# Replacements in a nanobody against holo-[acyl-carrier-protein] synthase

The starting design was a 121-residue nanobody (VHH) modelled against holo-[acyl-carrier-protein] synthase from Synergistota.

Target sequence: MIKGIGIDLCDIERMKKAAARAGFVERLFSKNEIAYAGDRADAALHYAAAFAAKEALAKAGGWGLGKMGLDACEVIRTEKGPIFNFSADFQSRLDEEGINQVFLSISHESGMAAAMVVLEG

Starting design: QVQLVESGGGMVQPGGSLRLSCAASGFTFSSNIMHWVRRAPGKGPEWVSTISMKGRYKSYADSVEGRFTISRDNAKNTLYLQMNSLKPEDTALYYCAKPNVENPRGGLDYWGQGTQVTVSS

Here is the predicted structure of the unmutated complex.
């Protein structure tokens, strides 16, 4: 059963400007997310995509980013595409709400990163 | 199966050096961000260092920055930690770790068995 759907768009150039500020990426992103972006010439794209994914997740659950918390999840890139990795506390919250699977898809076009999340129970 | 085997620990005097190694198997090493984590007696786990897939990005805990250097050899599937100017507070069991990308609901990193570093005057 689908428990929720969320979608979000993040402007890549706006993210690039924000990411240049001291301390910004460290507050929003995990060590894994920062290290992944640090290998790439298009770091801002990956930050924008990860931010969009977190927003989409928060929308899908009806939590909002503030209640969900920025440290609830991180976006991990795999050979089969992006996935979420969750904190232990957030995994417990997902279990309590009967959410058994979380799906993530990311795309970009025309200076925007887009993410879609589906929650399944 | 994922296997991470740490080695290179031992007893050293303050100011000494050690080089830790982590032999990896059971996954595509070059496609994974890697970490060093340590656990001192009577304390919880402490993050030490992170290195990106290609090694272009490296980060360190404040307590070790300037003294420790993380590196990797993707051809040999090996992660390294060069520890210089060792202090008694560096005494700990040192683990290498990677993100658990195979089970999104698992959320936990894979850890090796650890290698003991003891710094005593």
């Amino acid at each position: 059963m689908i428990k929720g759907i969320g979608i979000d768009l993040c402007d890549i150039e706006r993210m690039k400007k924000a990411a240049a500020r001291a301390g910004f990426v460290e507050r929003l992103f995990s060590k894994n997310e920062i290290a992944y972006a640090g290998d790439r010439a298009d770091a801002a794209l990956h930050y924008a995509a990860a931010f969009a994914a977190k927003e989409a997740l928060a929308k899908a659950g009806g939590w909002g980013l503030g209640k969900m918390g920025l440290d609830a999840c991180e976006v991990i890139r795999t050979e089969k595409g992006p996935i979420f990795n969750f904190s232990a506390d957030f995994q417990s919250r997902l279990d309590e709400e009967g959410i058994n699977q979380v799906f993530l898809s990311i795309s970009h076009e025309s200076g925007m990163a887009a993410a879609m999340v589906v929650l399944e129970g | 199966q994922v296997q991470l085997v740490e080695s290179g620990g031992g007893m050293v005097q303050p100011g000494g050096s050690l080089r830790l190694s982590c032999a990896a198997s059971g996954f595509t090493f070059s496609s994974n961000i890697m970490h060093w984590v340590r656990r001192a007696p009577g304390k919880g786990p402490e993050w030490v260092s992170t290195i990106s897939m290609k090694g272009r990005y490296k980060s360190y805990a404040d307590s070790v920055e300037g003294r420790f250097t993380i590196s990797r050899d993707n051809a040999k599937n090996t992660l390294y930690l060069q520890m210089n100017s060792l202090k008694p507070e560096d005494t700990a069991l040192y683990y290498c770790a990677k993100p658990n990308v195979e089970n999104p609901r698992g959320g936990l990193d894979y850890w090796g068995q650890g290698t003991q570093v003891t710094v005593s005057s």

All structures and outcomes here were computed, so the comparisons reflect predicted interfaces and not measured affinities. Numbering runs sequentially along each chain, without an antibody scheme.

The nanobody sat mainly on the target helix spanning K31 to D39. In CDR1, I33 lay against target N32, A35 and Y36, and H35 hydrogen-bonded to N32. Framework W47 rested on target K31. CDR2 gathered around target D39, forming hydrogen bonds through S52 and the backbone of M53, K54 and R56, while Y57 covered target I34, A35 and G38. In CDR3, V101 met target I76 and T78, R105 formed a salt bridge with target D95, and the G106 backbone hydrogen-bonded to target Q91.

Each step was built on the best design so far and compared with it.

## 1. K54P

The CDR2 replacement K54P greatly reduced predicted binding. Lysine had lain against target D39 and hydrogen-bonded to it through the backbone, whereas the variant could not be placed reliably. Proline lacks a backbone NH and restricts loop shape, so it probably disrupted the hold on D39.

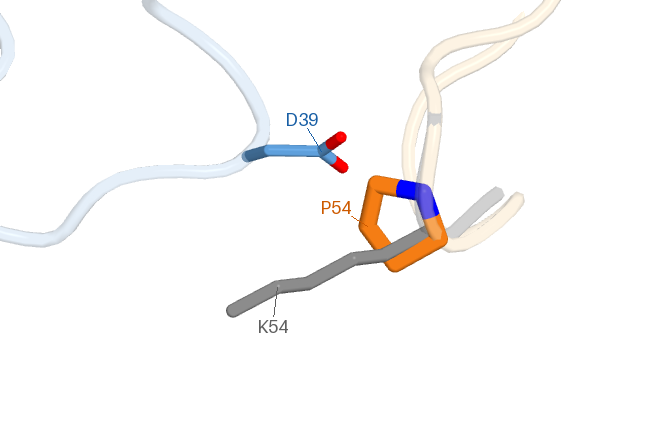
K54P overlaid on the earlier pose, with the old side chain in gray, the new one in orange and target D39 in blue. These views use one predicted model apiece and draw its polar contacts as dashes; a bond that most other predictions lack is treated as absent in the text.

## 2. S52F

With S52F in CDR2, the design scored far below the start. Serine had fitted against target A35 and hydrogen-bonded to D39, and no dependable pose emerged without it. Phenylalanine cannot make that bond and was probably too large to sit so near the helix.

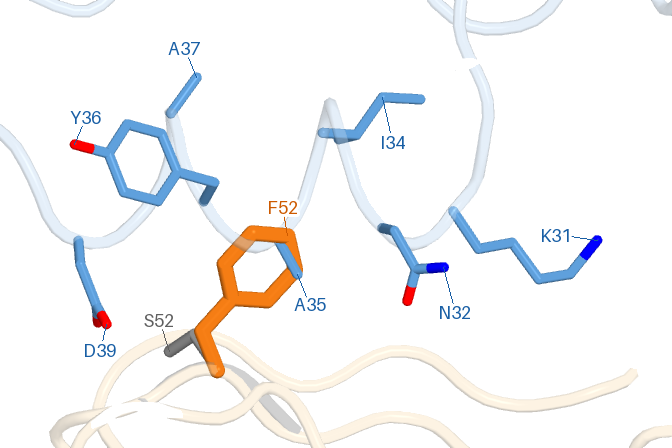
S52F overlaid on the earlier pose, with target residues including A35 and D39.

## 3. R105L

The predicted effect of R105L in CDR3 was negative. Arginine had paired with target D95 and leaned on target N100, while leucine only grazed target F86, Q91 and N100. Losing the salt bridge without gaining close hydrophobic packing was the likely cost.

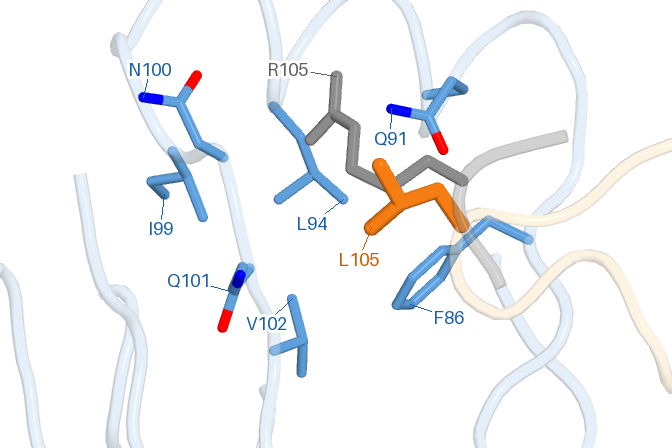
R105L with target residues including F86, Q91 and N100.

## 4. I33Y and G106Q

Combining I33Y in CDR1 with G106Q in CDR3 made the nanobody much less likely to bind, by the model. I33 had covered target N32, A35 and Y36, and G106 had bonded to target Q91, but the variant's placement was uncertain. Either larger side chain could have crowded the interface.

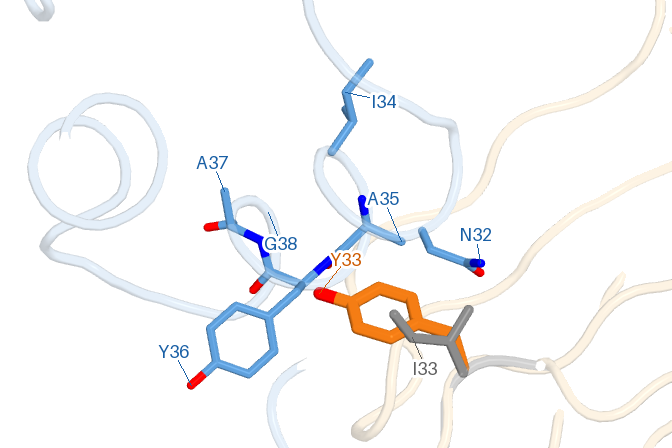
I33Y overlaid on the earlier pose, with target residues including N32, A35 and Y36.

## 5. I33R and P104Q

Predicted binding fell sharply with I33R and the CDR3 replacement P104Q. I33 had been seated on the target helix, while P104 had only brushed target F84 and F86. The model found no convincing arrangement for the variant. A long, charged arginine may have suited the helix poorly, although removing proline could also have loosened CDR3.

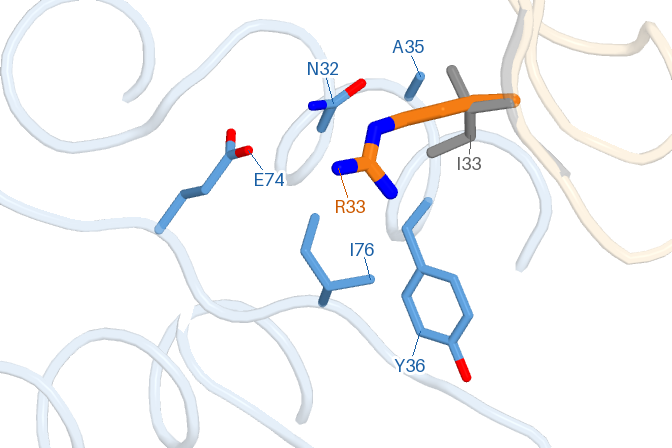
I33R overlaid on the earlier pose, with target N32, A35, Y36, E74 and I76.

## 6. P99L

P99L in CDR3 improved predicted binding and was carried forward. Proline had scarcely reached target N32 and I76. Leucine packed against I76, while binder V101 gave up its own close contact there. The longer, branched side chain probably made a better hydrophobic partner for this strand residue.

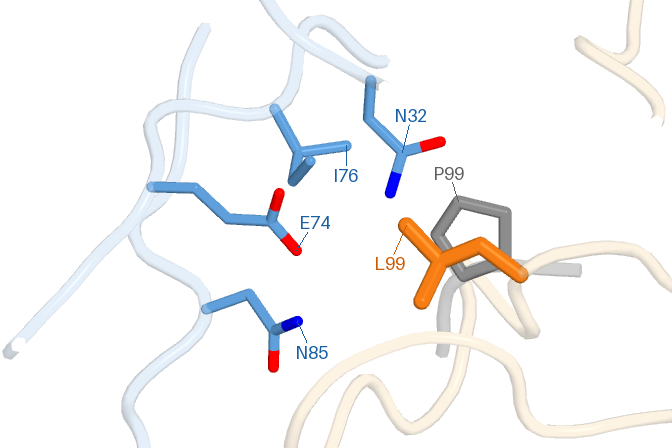
P99L with target N32, E74, I76 and N85.

## 7. K54R and N100D

Adding K54R in CDR2 and N100D in CDR3 gave a design expected to be a stronger binder, and both were kept alongside P99L. Arginine preserved lysine's packing and backbone hydrogen bond with target D39, and added a bond to the D39 backbone. Binder position 100 had no consistent target contact before or after, but P104 now settled against target I83.

Arginine's extra bond was a plausible source of the gain. An indirect effect of D100 on CDR3 was also possible, since neither replacement was tested alone.

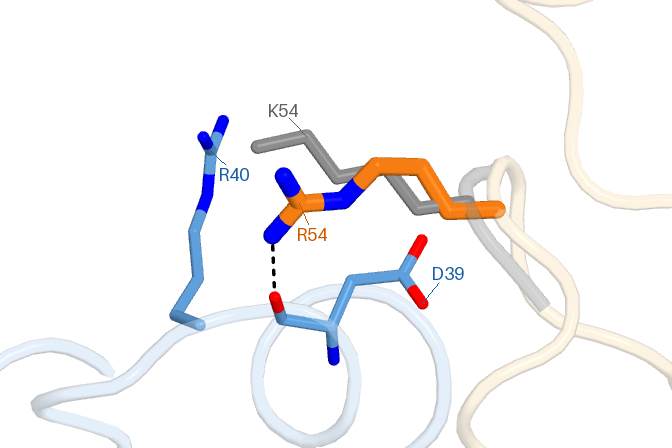
K54R with target D39 and R40.

## 8. R54Y and G106Q

The pair R54Y and G106Q scored below the best design so far. Tyrosine retained the packing and its own backbone bond to target D39, but lost arginine's bond to the D39 backbone. The G106 backbone had by now bonded to target N85, which glutamine only skimmed. Either missing hydrogen bond could have explained the decline.

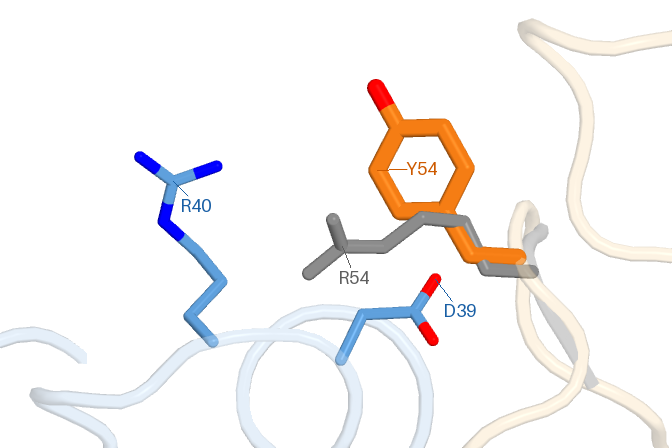
R54Y with target D39 and R40.

## 9. G106S and L108W

Together, G106S and L108W in CDR3 reduced predicted binding. Serine lost glycine's backbone bond to target N85, although the binder's R105 backbone picked one up. L108 had made no lasting contact, and tryptophan only just reached target K31. Glycine may have allowed a loop shape that serine disfavored, but the bulky tryptophan could also have contributed.

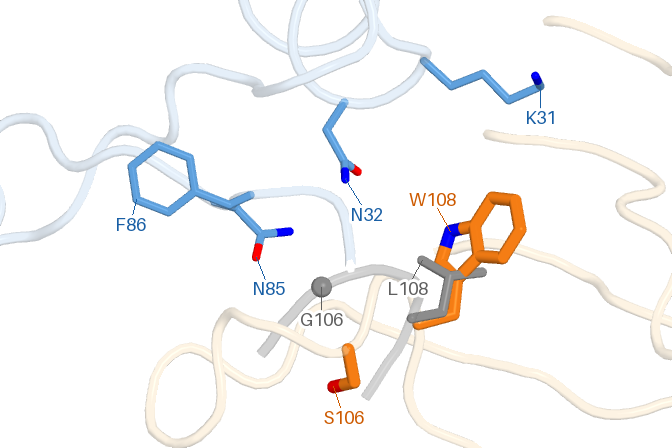
G106S and L108W with target K31, N32, N85 and F86.

## 10. S31N

S31N in CDR1 left predicted binding essentially unchanged and was not kept. Serine had no regular partner on the target, and asparagine made only glancing contact with target E79. The position seemed too peripheral for this modest change to matter.

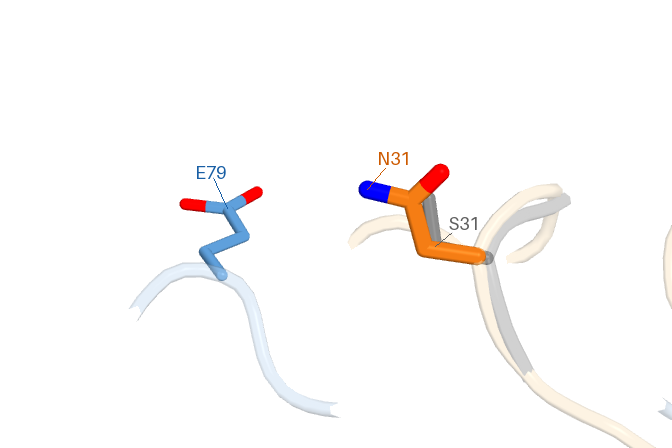
S31N with target E79.

## 11. P104I

With P104I in CDR3, the nanobody was expected to be a weaker binder. Both proline and isoleucine lay against target I83 and N85, so the contacts did not explain the difference. The proline ring may have helped hold the loop in shape.

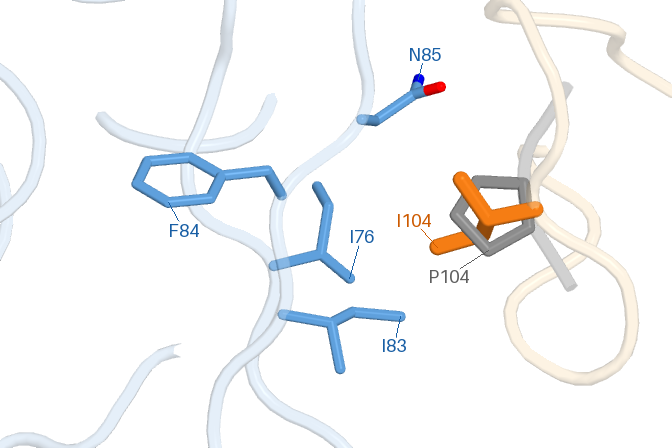
P104I with target I76, I83, F84 and N85.

## 12. T50Q

T50Q in CDR2 had a strongly negative predicted effect. Threonine had lightly touched target K31 and A35, whereas glutamine packed against K31 and hydrogen-bonded to its backbone. These added contacts did not account for the loss. Fitting a longer side chain here may have disturbed how neighboring residues sat on the helix.

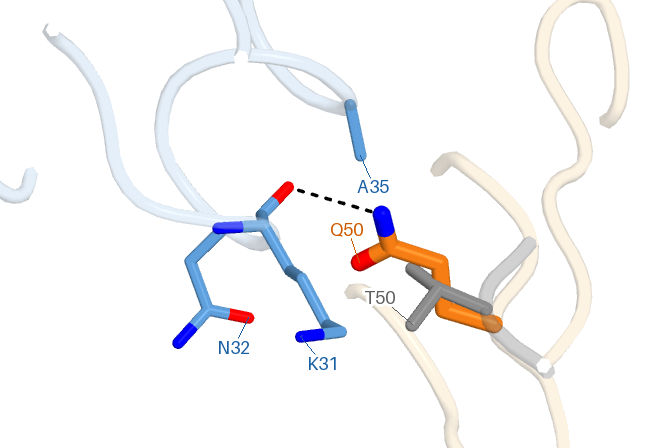
T50Q with target K31, N32 and A35.

## 13. L99D and G106Y

The CDR3 replacements L99D and G106Y scored far below the best design so far. L99 had rested on target I76 and G106 had bonded to target N85, but the variant had no trustworthy pose. Aspartate is a poor partner for a hydrophobic side chain, and tyrosine needs far more room than glycine, so either could have been responsible.

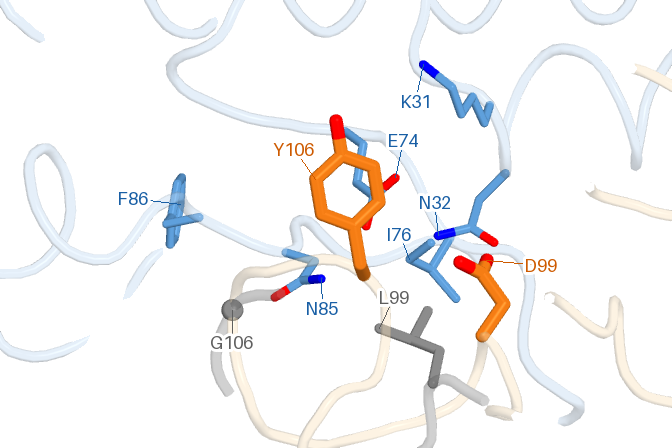
L99D and G106Y overlaid on the earlier pose, with target residues including E74, I76 and N85.

## 14. I33Q

By the model, I33Q in CDR1 made binding much less likely. Isoleucine had packed against target N32, A35 and Y36, and with glutamine the nanobody could not be positioned with confidence. This single replacement suggested a need for a compact hydrophobic side chain, consistent with the losses in the pairs containing I33Y and I33R.

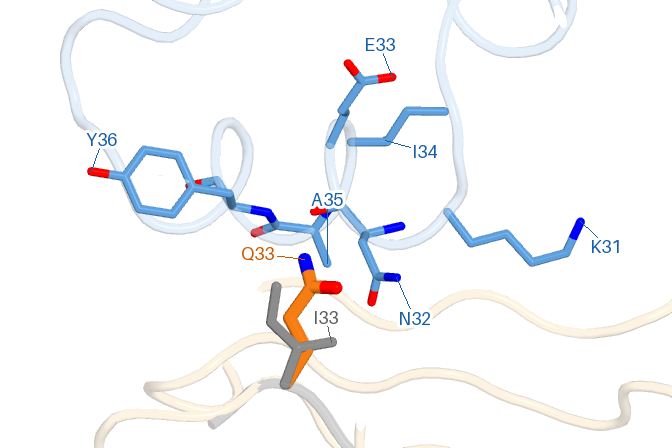
I33Q overlaid on the earlier pose, with target residues K31 through Y36.

## 15. V101S and R105S

Predicted binding was reduced by V101S with R105S, both in CDR3. Valine had grazed target I76, T78 and I83, and serine kept only the light contacts with I76 and T78. R105, no longer paired with target D95, had merely brushed target N85, as did its replacement. Such small contact changes left the result largely unexplained.

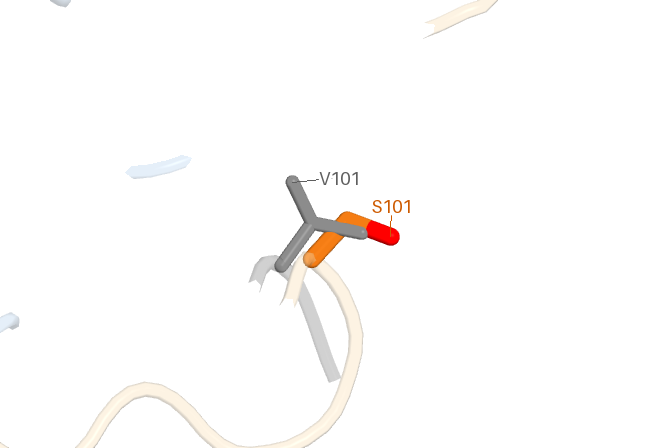
V101S, with no target residue near enough to be drawn.

## The resulting design

The best design overall came from step 7 and carried P99L, K54R and N100D. Its predicted binding was far better than the start's, and its interface was modelled with confidence.

Final design: QVQLVESGGGMVQPGGSLRLSCAASGFTFSSNIMHWVRRAPGKGPEWVSTISMRGRYKSYADSVEGRFTISRDNAKNTLYLQMNSLKPEDTALYYCAKLDVENPRGGLDYWGQGTQVTVSS

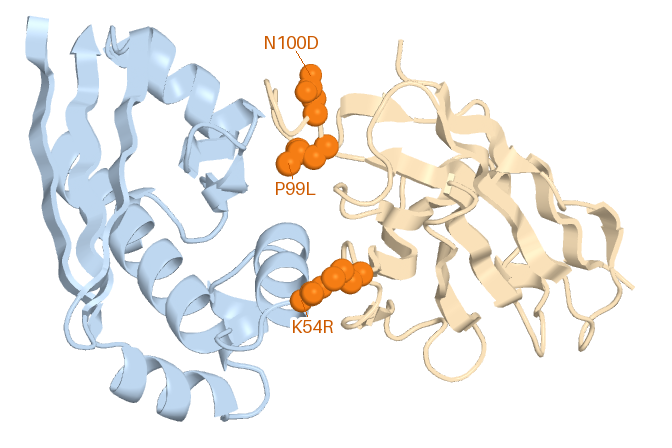
The final complex, with the target in pale blue, the binder in pale orange and the side chains changed from the start as orange spheres.

## What this target wants from a binder

On the target helix, the predictions favored compact, hydrophobic I33 against target N32, A35 and Y36, and small, hydrogen-bonding S52 beside target D39. CDR2 also held D39 through its backbone, and arginine at binder position 54, introduced together with D100, added a further bond. Binder H35, W47, M53, R56 and Y57 completed this patch but were never varied.

On the target strands, the predictions favored hydrophobic L99 against target I76 and proline at 104 against target I83 and N85. Glycine at 106 bonded to N85 through its backbone, and every variant replacing it scored lower, though each carried a second change. Binder E102 remained near the like-charged target E79, an untested possible weakness.

The changes to avoid, by these predictions, were proline at 54, a bulky ring at 52, glutamine at 50, and polar or larger side chains at 33. Preserving the close fit on the helix appeared to matter more than simply adding contacts.